# Editing a minibinder against adenylyl-sulfate kinase

The target is adenylyl-sulfate kinase from Actinomycetes.

Target sequence: MTLTADHPAVGALLVVSGLPGVGKTAVATEIARRVGGVHLSVDPVEEALLAAGLPPGWNLGVGAYEAVASMAAANVALGNTVVVDAVNDSEAARGTWSRVAEPVTFIVLTCSDPVEHRRRLEGRRRGFIRVPEPSWSKVCDRAANYVPWSGGYVEVDTCGLTVAEVCDRIGMKTPAAQRT

Starting minibinder: MSDDVTKRKRFPLSDGGTLVVSLTSRGHVDMEVEAADDDEDADEQQQRVYDSLLAALGDNPDAVLAFLAALVRS

The two are predicted to dock like this:
Amino acid sequence: MTLTADHPAVGALLVVSGLPGVGKTAVATEIARRVGGVHLSVDPVEEALLAAGLPPGWNLGVGAYEAVASMAAANVALGNTVVVDAVNDSEAARGTWSRVAEPVTFIVLTCSDPVEHRRRLEGRRRGFIRVPEPSWSKVCDRAANYVPWSGGYVEVDTCGLTVAEVCDRIGMKTPAAQRT
Amino acid sequence: MSDDVTKRKRFPLSDGGTLVVSLTSRGHVDMEVEAADDDEDADEQQQRVYDSLLAALGDNPDAVLAFLAALVRS
């Protein structure tokens, strides 16, 4: 069962959230593939904005969220399902997506084994020149300050799971055409 | 009714110029670029910065506006 395919009006916007290194982008990409949706990721937008010469900092991050939200809204208005990935560690960040569509499906990814989480973080290669890869200690600091989720959300511990298994637990059905 | 600037923020650019984003009383968001030195054509640099923002944001002028609005309001 998919979150959007079985409920006509529900889930025009899916928001894949979590700390750096939990697999948000890979999962969001696979969800978009399964539902025929549009994938938007905040970190590559931030990378592109830095390449345009903008300074790093809080304002750039807020701007990147709002720019991605504008792109998401345009796609939702066309009737497309949009899958966004971002850290979403504050209520302000989460509120950005709630203003794009109603309802919004929030998906929260975690990795309960810190050894596996660190390994994923340190082993990932995103090809960014300007957006720095956070150190493990910075990810731990961010985890300590990550605002707890409240309200409606789907949570999946990704530890020990493939991307496909994570998507299965979220309920994202593989389209029949792709299975052949 | 006049349309006065109510908020303005400045963002140093990597090339040494400055992006200036203004919010007016009627809600317009405007951008200008101040050149790094007198030899640089500010209008040309401003166009390059705007074109770079368009490219970064999927050639989507509404996304550029949303970004600039967020910069000046945050």
């Amino acid at each position: 069962m998919t979150l959007t395919a079985d409920h006509p009006a529900v889930g025009a916007l899916l928001v894949v959230s979590g700390l750096p290194g939990v697999g948000k982008t890979a999962v969001a990409t696979e969800i978009a593939r399964r539902v025929g949706g549009v994938h938007l990721s905040v970190d590559p937008v931030e990378e592109a904005l830095l390449a345009a010469g903008l300074p790093p900092g809080w304002n750039l991050g807020v701007g990147a969220y709002e720019a991605v939200a504008s792109m998401a809204a345009a796609n939702v208005a066309l009737g497309n399902t949009v899958v966004v990935d971002a850290v979403n560690d504050s209520e302000a960040a989460r509120g950005t997506w709630s203003r794009v569509a109603e309802p919004v499906t929030f998906i929260v990814l975690t990795c309960s084994d810190p050894v596996e989480h660190r390994r994923r973080l340190e082993g990932r290669r995103r090809g960014f020149i300007r957006v720095p890869e956070p150190s493990w200690s910075k990810v731990c600091d961010r985890a300590a300050n990550y605002v707890p989720w409240s309200g409606g959300y789907v949570e999946v511990d990704t530890c020990g799971l493939t991307v496909a298994e994570v998507c299965d637990r979220i309920g994202m059905k593989t389209p029949a055409a792709q299975r052949t | 009714m006049s349309d006065d600037v109510t908020k303005r923020k400045r963002f140093p650019l990597s090339d040494g110029g400055t992006l200036v984003v203004s919010l007016t009383s009627r809600g317009h968001v405007d951008m200008e670029v101040e050149a790094a030195d007198d030899d640089e054509d500010a209008d040309e640099q401003q166009q390059r910065v705007y074109d770079s923002l368009l490219a970064a944001l999927g050639d989507n002028p509404d996304a550029v506006l949303a970004f600039l609005a967020a910069l000046v309001r945050s």

All structures and outcomes here come from computation, and none has been measured in an assay.

## Candidate 1

Where the edits K9->D, F11->Y and N60->E are made, the binder's predicted affinity falls steeply. On the binder's first strand, F11 rests against target P55 and N59, whereas the more polar tyrosine keeps only P55. Nearby K9 and the loop residue N60 graze target N59 and M71, respectively, and their acidic replacements hold no lasting contact. The starting design remains the running best.

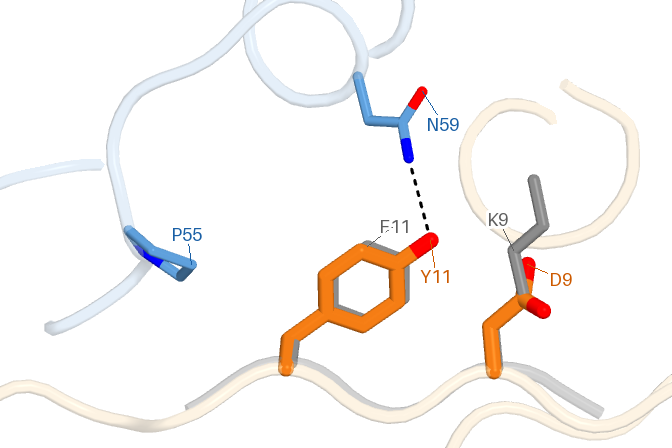
Binder edits F11->Y and K9->D near target P55 and N59, with old side chains gray, new ones orange and target residues blue. Dashes in these pictures mark polar contacts in a single prediction; the discussion ignores those that don't recur across predictions.

## Candidate 2

Once M1->S, N60->Y and F67->L are introduced, the modelled interaction strengthens. Binder Y60 lies against target M71 and A74 and hydrogen-bonds to N75, plausibly because tyrosine offers both a broad ring and a polar tip. In the binder's second helix, L67 keeps target L49 and G63 but gives up L54 and L60. Binder A56 also loses target L49, and position 1 stays off the interface. All three edits enter the running best, with their separate contributions unknown.

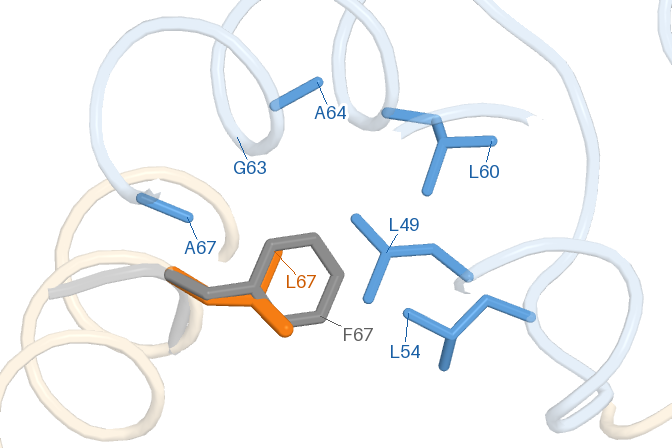
Binder edit F67->L among target L49, L54, L60, G63, A64 and A67.

## Candidate 3

With the running best as the baseline, F11->I, S52->E and A56->I greatly lower predicted affinity. Binder I11 keeps target P55 but misses N59. In the binder's first helix, E52 still meets target A52, and I56 adds target L49 to A48. Elsewhere, binder A66 gains target E66, while binder L53 and L57 lose target L54 and L49. The bulkier helix residues may be displacing their neighbors. The edits are dropped.

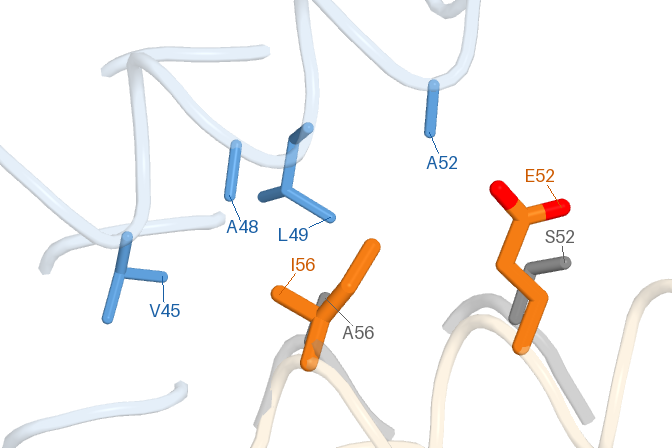
Binder edits A56->I and S52->E beside target V45, A48, L49 and A52.

## Candidate 4

Where L57->T, Y60->I and A63->V are made, expected affinity drops sharply. No reliable bound arrangement emerges, so only the old contacts can guide us. Binder L57, in the first helix, covers target L49, A67 and M71, and binder A63, in the second, sits against target A67 and M71. Threonine and valine branch close to the backbone and may fit poorly here, while I60 lacks the hydroxyl to bond with target N75. The running best stands.

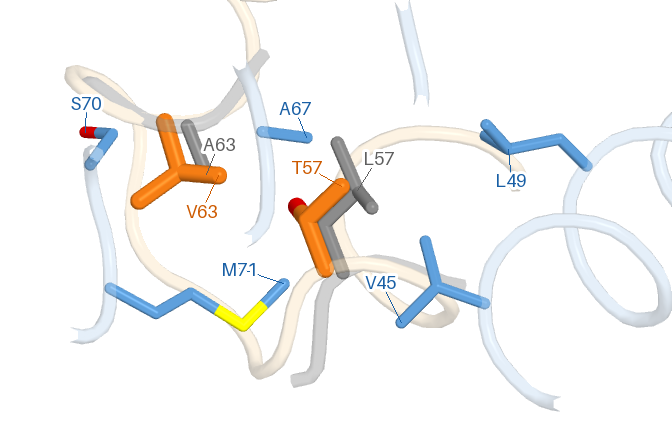
Binder edits A63->V and L57->T, laid onto the earlier design's pose, with target V45, L49, A67, S70 and M71.

## Candidate 5

Once K7->R, D39->E and Y60->S are introduced, the predicted interaction weakens. Binder positions 7 and 39 have no stable target contact before or after. Serine at 60 only brushes target M71, forfeiting A74 and the hydrogen bond to N75, and binder L57 loses target M71 too. The missing tyrosine is the likeliest cause, though it is not tested alone. None of these edits is kept.

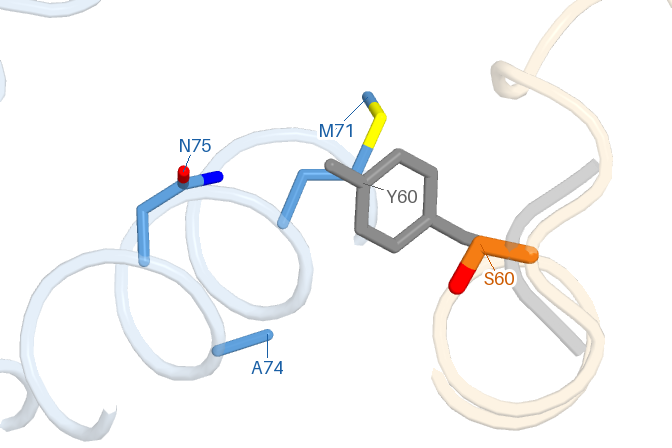
Binder edit Y60->S facing target M71, A74 and N75.

## Candidate 6

Against the running best, L13->Q, S52->V and L71->A cut computed affinity severely. The binder cannot be placed with confidence. Previously, its strand residue L13 skims target G53 and L54, its S52 meets target A52, and its second-helix L71 leans on target N59. Replacing both leucines removes hydrophobic bulk near the same target loop, which could undermine the interface or the binder's own fold. The candidate is set aside.

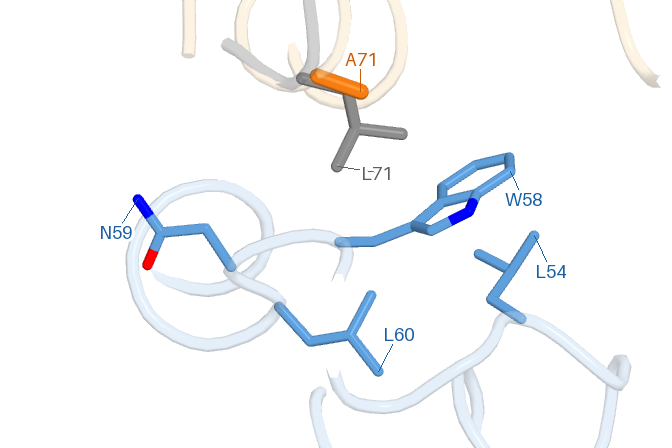
Binder edit L71->A near target L54, W58, N59 and L60.

## Candidate 7

Where S14->A, L67->M and A70->L are made, predicted affinity declines steeply. Binder loop position 14 keeps its backbone hydrogen bond with target G53 but stops packing against it. Binder M67 adds target L54, and second-helix L70 touches target V62 and E66 just as alanine does. Binder F11, meanwhile, loses target N59. These modest shifts do not readily explain so large a decline. The running best is unchanged.

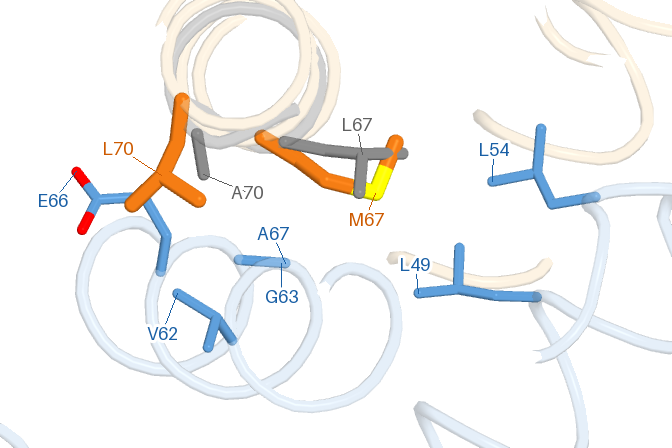
Binder edits L67->M and A70->L with target L49, L54, V62, G63, E66 and A67.

## Candidate 8

Once L53->K, D62->E and A66->M are introduced, the modelled interaction weakens greatly. No trustworthy complex results. In the running best, first-helix L53 presses on target L54, a hydrophobic pairing that a charged lysine would probably disturb. In the binder's second helix, D62 makes a backbone-mediated hydrogen bond to target S70, and A66 lightly touches target E66, A67 and S70, where methionine may lack room. The edits are discarded.

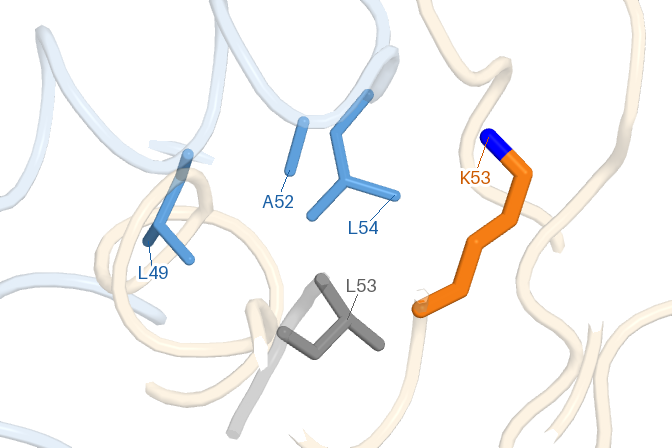
Binder edit L53->K, laid onto the earlier design's pose, near target L49, A52 and L54.

## Candidate 9

With the running best as the baseline, S14->D, L53->D and L71->K lower expected affinity by a wide margin. The binder's placement is again uncertain. Charges now replace the side chains that meet target G53, L54 and N59, respectively. Burying a charge costs hydration, and these uncharged target residues offer no salt bridge in return, a plausible reason for the loss. Nothing is carried forward.

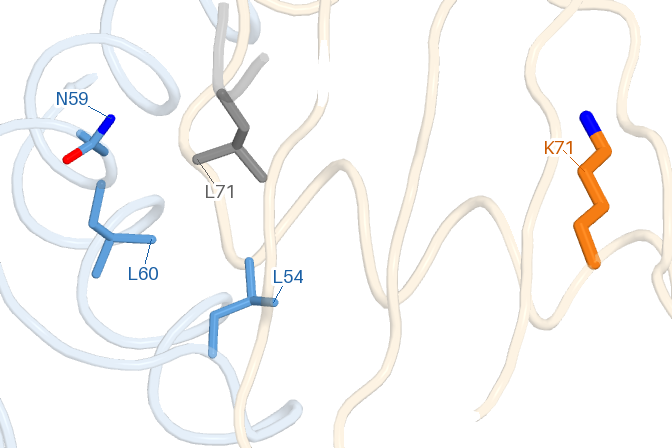
Binder edit L71->K, laid onto the earlier design's pose, beside target L54, N59 and L60.

## Candidate 10

Where P12->E, D38->P and L71->M are made, predicted affinity climbs. Binder M71 keeps target N59 and also reaches L54, perhaps because its unbranched, flexible chain can settle between them. On the binder's strand, E12 only grazes target G53 and P55, whereas proline sits firmly against P55. Loop position 38 stays off the interface, and binder A63 loses target M71. Methionine is an appealing explanation, but effects on the binder's fold could also contribute. All three edits join the running best.

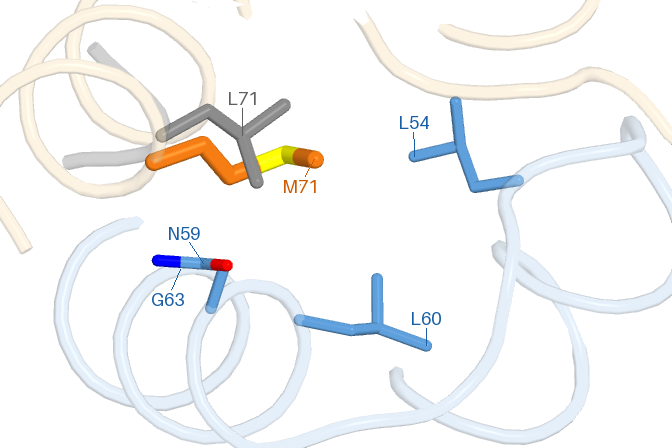
Binder edit L71->M among target L54, N59, L60 and G63.

## Candidate 11

Once L13->K, A66->Y and M71->L are introduced, the computed interaction weakens sharply. There is no dependable bound structure. Binder L13 and M71 both contact target L54 in the running best, so two of its partners change together. Leucine at 71 is compatible with a bound complex in earlier designs, which directs suspicion toward the charge at 13 or the large ring at 66. The running best holds.

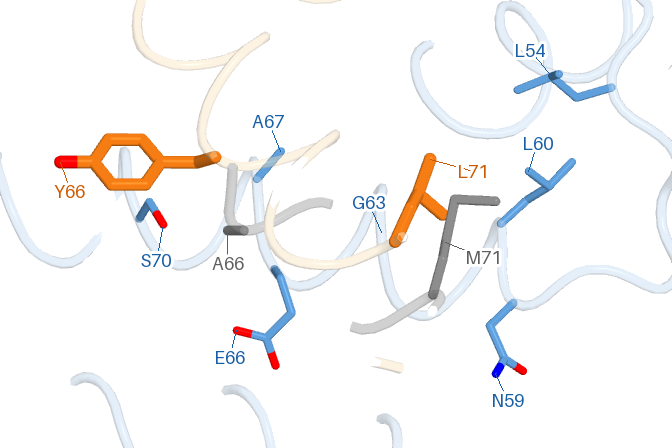
Binder edits M71->L and A66->Y with target L54, N59, L60, G63, E66, A67 and S70.

## Candidate 12

Relative to the running best, F11->Y, A56->E and L57->D greatly reduce predicted affinity. The binder finds no convincing position on the target. Its A56 and L57 ordinarily cover target A48, L49 and A67, all nonpolar, so two adjacent carboxylates are probably a poor match. Tyrosine at 11, which misses target N59 in candidate 1, may add to the cost. These edits are left behind.

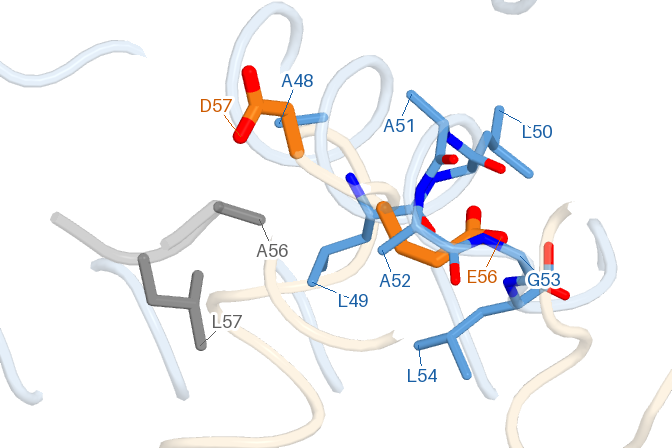
Binder edits L57->D and A56->E, laid onto the earlier design's pose, with target A48, L49, L50, A51, A52, G53 and L54.

## Candidate 13

Where F11->Y, S14->A and L57->Q are made, modelled affinity drops steeply. Binder Y11 again keeps target P55 without N59, while A14 preserves both the backbone bond and the packing with target G53. Binder Q57 merely skims target V45, L49, A67 and M71, in place of leucine's firm contact with L49 and A67. This nonpolar patch seems ill suited even to an uncharged amide. The candidate is not retained.

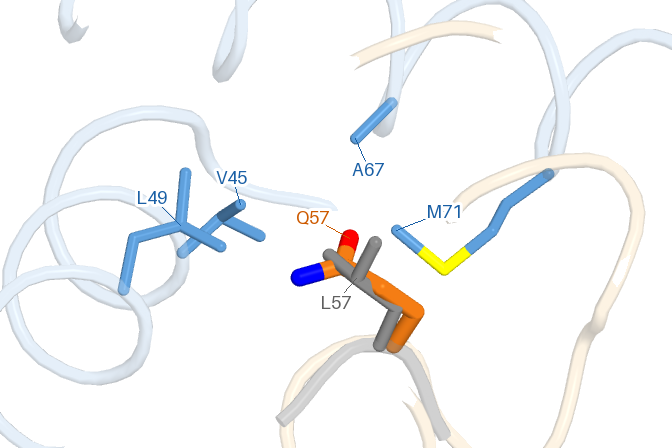
Binder edit L57->Q facing target V45, L49, A67 and M71.

## Candidate 14

Once F11->L, S52->T and L67->V are introduced, the predicted interaction weakens. Binder L11 loses target N59, T52 retains target A52, and the shorter V67 holds target L49 but not G63. Binder M71 trades target L54 for P55, and binder A66 gains target E66, while binder L57 and S74 lose target A67 and V62. Even conservative edits apparently shift packing across the site. The running best stays.

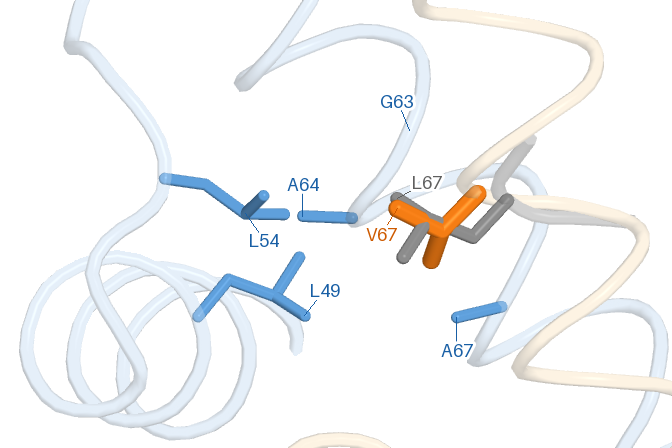
Binder edit L67->V near target L49, L54, G63, A64 and A67.

## Candidate 15

With the running best as the baseline, L53->V, A63->W and L67->V lower expected affinity severely. No credible complex is obtained. The valines shorten side chains that reach target L54, L49 and G63. Tryptophan replaces a small alanine that sits against target A67 and makes a backbone-mediated hydrogen bond to S70. Since V67 still allows a bound structure in candidate 14, crowding at 63 or lost packing at 53 probably contributes. The edits are dropped.

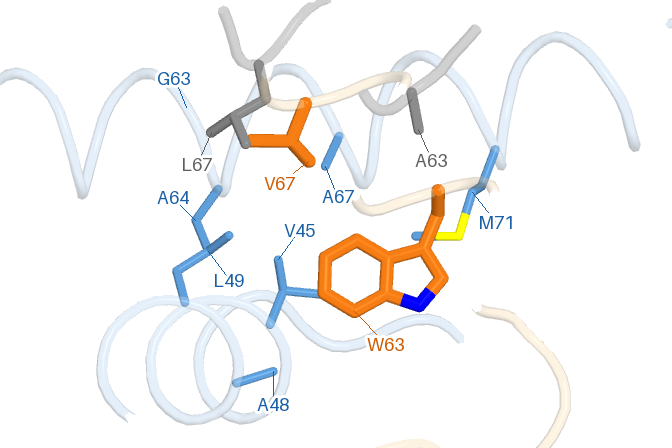
Binder edits L67->V and A63->W with target V45, A48, L49, G63, A64, A67 and M71.

## Candidate 16

Where Y60->S, D62->I and M71->Y are made, predicted affinity falls a long way. The bound arrangement is too uncertain to read. Serine at binder position 60 accompanies a milder loss in candidate 5, so the other edits may deepen this one. Isoleucine removes the aspartate beside target S70, and a rigid tyrosine may not fit where methionine meets target L54 and N59. The running best is unchanged.

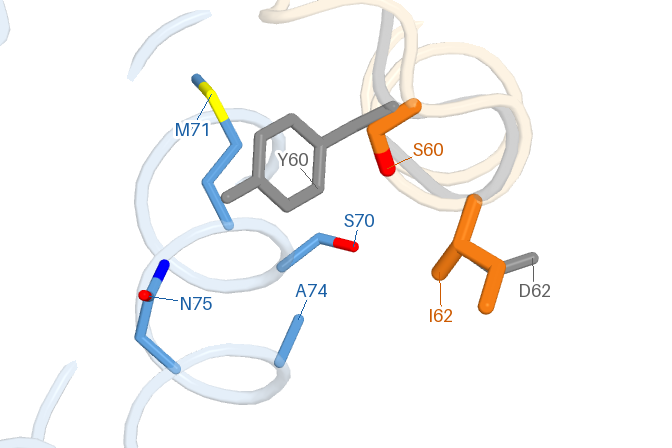
Binder edits Y60->S and D62->I, laid onto the earlier design's pose, near target S70, M71, A74 and N75.

## Candidate 17

Once F11->S, S52->V and D62->Y are introduced, the modelled interaction weakens greatly. Binder S11 keeps target P55 and exchanges N59 for W58, to which it hydrogen-bonds. Binder K9, L19 and V21 also gather against that tryptophan, and V52 still meets target A52. However, binder Y62 and A63 lack the hydrogen bonds to target S70, binder Y60 loses its bond to target N75, and binder L57 leaves target L49. The new contacts apparently cannot offset those lost, and the candidate is set aside.

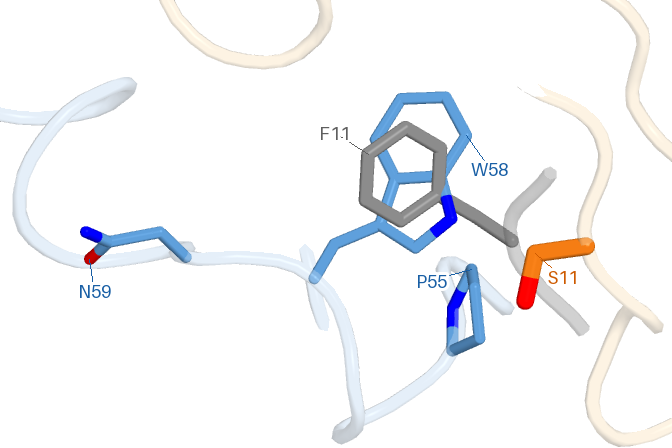
Binder edit F11->S beside target P55, W58 and N59.

## Candidate 18

Against the running best, E12->P, L57->F and L67->F lower predicted affinity sharply. Binder P12, like glutamate, only brushes target G53 and P55. Binder F57 adds target V45 and M71, and binder F67 adds target L54 and L60. Yet binder L53 and M71 both lose target L54, and binder A56 loses target A48. The starting design accommodates F67, so the two rings together may be crowding out their neighbors. These edits are not kept.

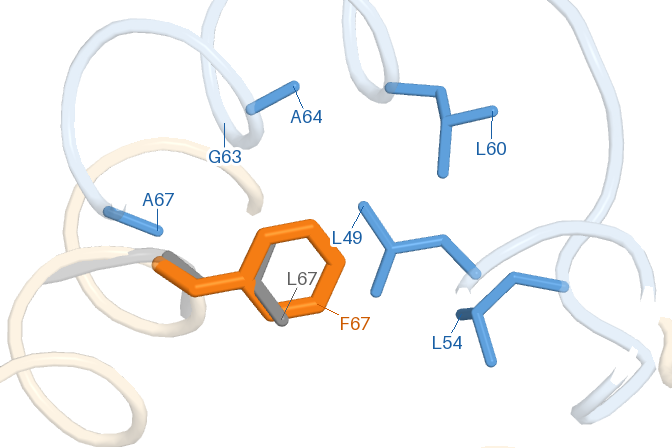
Binder edit L67->F among target L49, L54, L60, G63, A64 and A67.

## What the target wants from a binder

The best design overall is candidate 10, which carries M1->S, P12->E, D38->P, N60->Y, F67->L and L71->M. It is predicted to bind better than the starting design, with a confidently modelled interface.

Final sequence: SSDDVTKRKRFELSDGGTLVVSLTSRGHVDMEVEAADPDEDADEQQQRVYDSLLAALGDYPDAVLALLAAMVRS

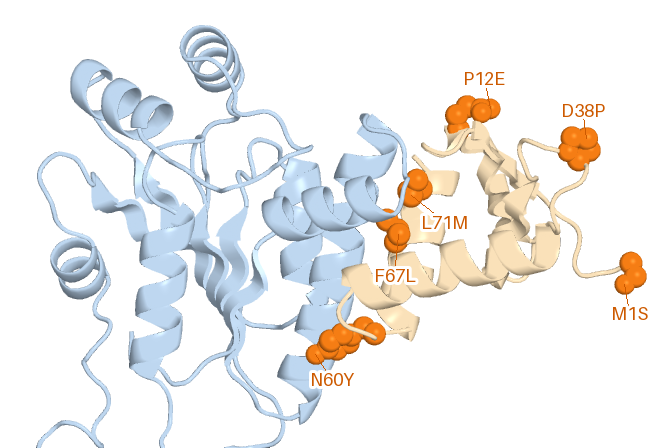
The final complex, with the target pale blue, the binder pale orange and side chains that differ from the start as orange spheres.

Every candidate combines edits, so preferences at single positions remain inferences. At the center, the predictions favor medium-sized hydrophobic side chains: binder L57 and L67 against target L49, and binder L13, L53 and M71 around target L54.

At the edges, they favor two aromatic residues. Binder F11 spans target P55 and N59, which no replacement is seen to do. Binder Y60 covers target M71 and A74 while hydrogen-bonding to N75. Further hydrogen bonds worth preserving link binder S14 to target G53, binder D62 and A63 to target S70, and binder S74 to target N59.

The predictions also favor keeping binder positions 52, 56, 63, 66 and 70 small, where they lie close to the target's helices. They disfavor charged or polar replacements for the central leucines, shortening those leucines to valine, and added bulk that gains contacts at the expense of neighboring ones.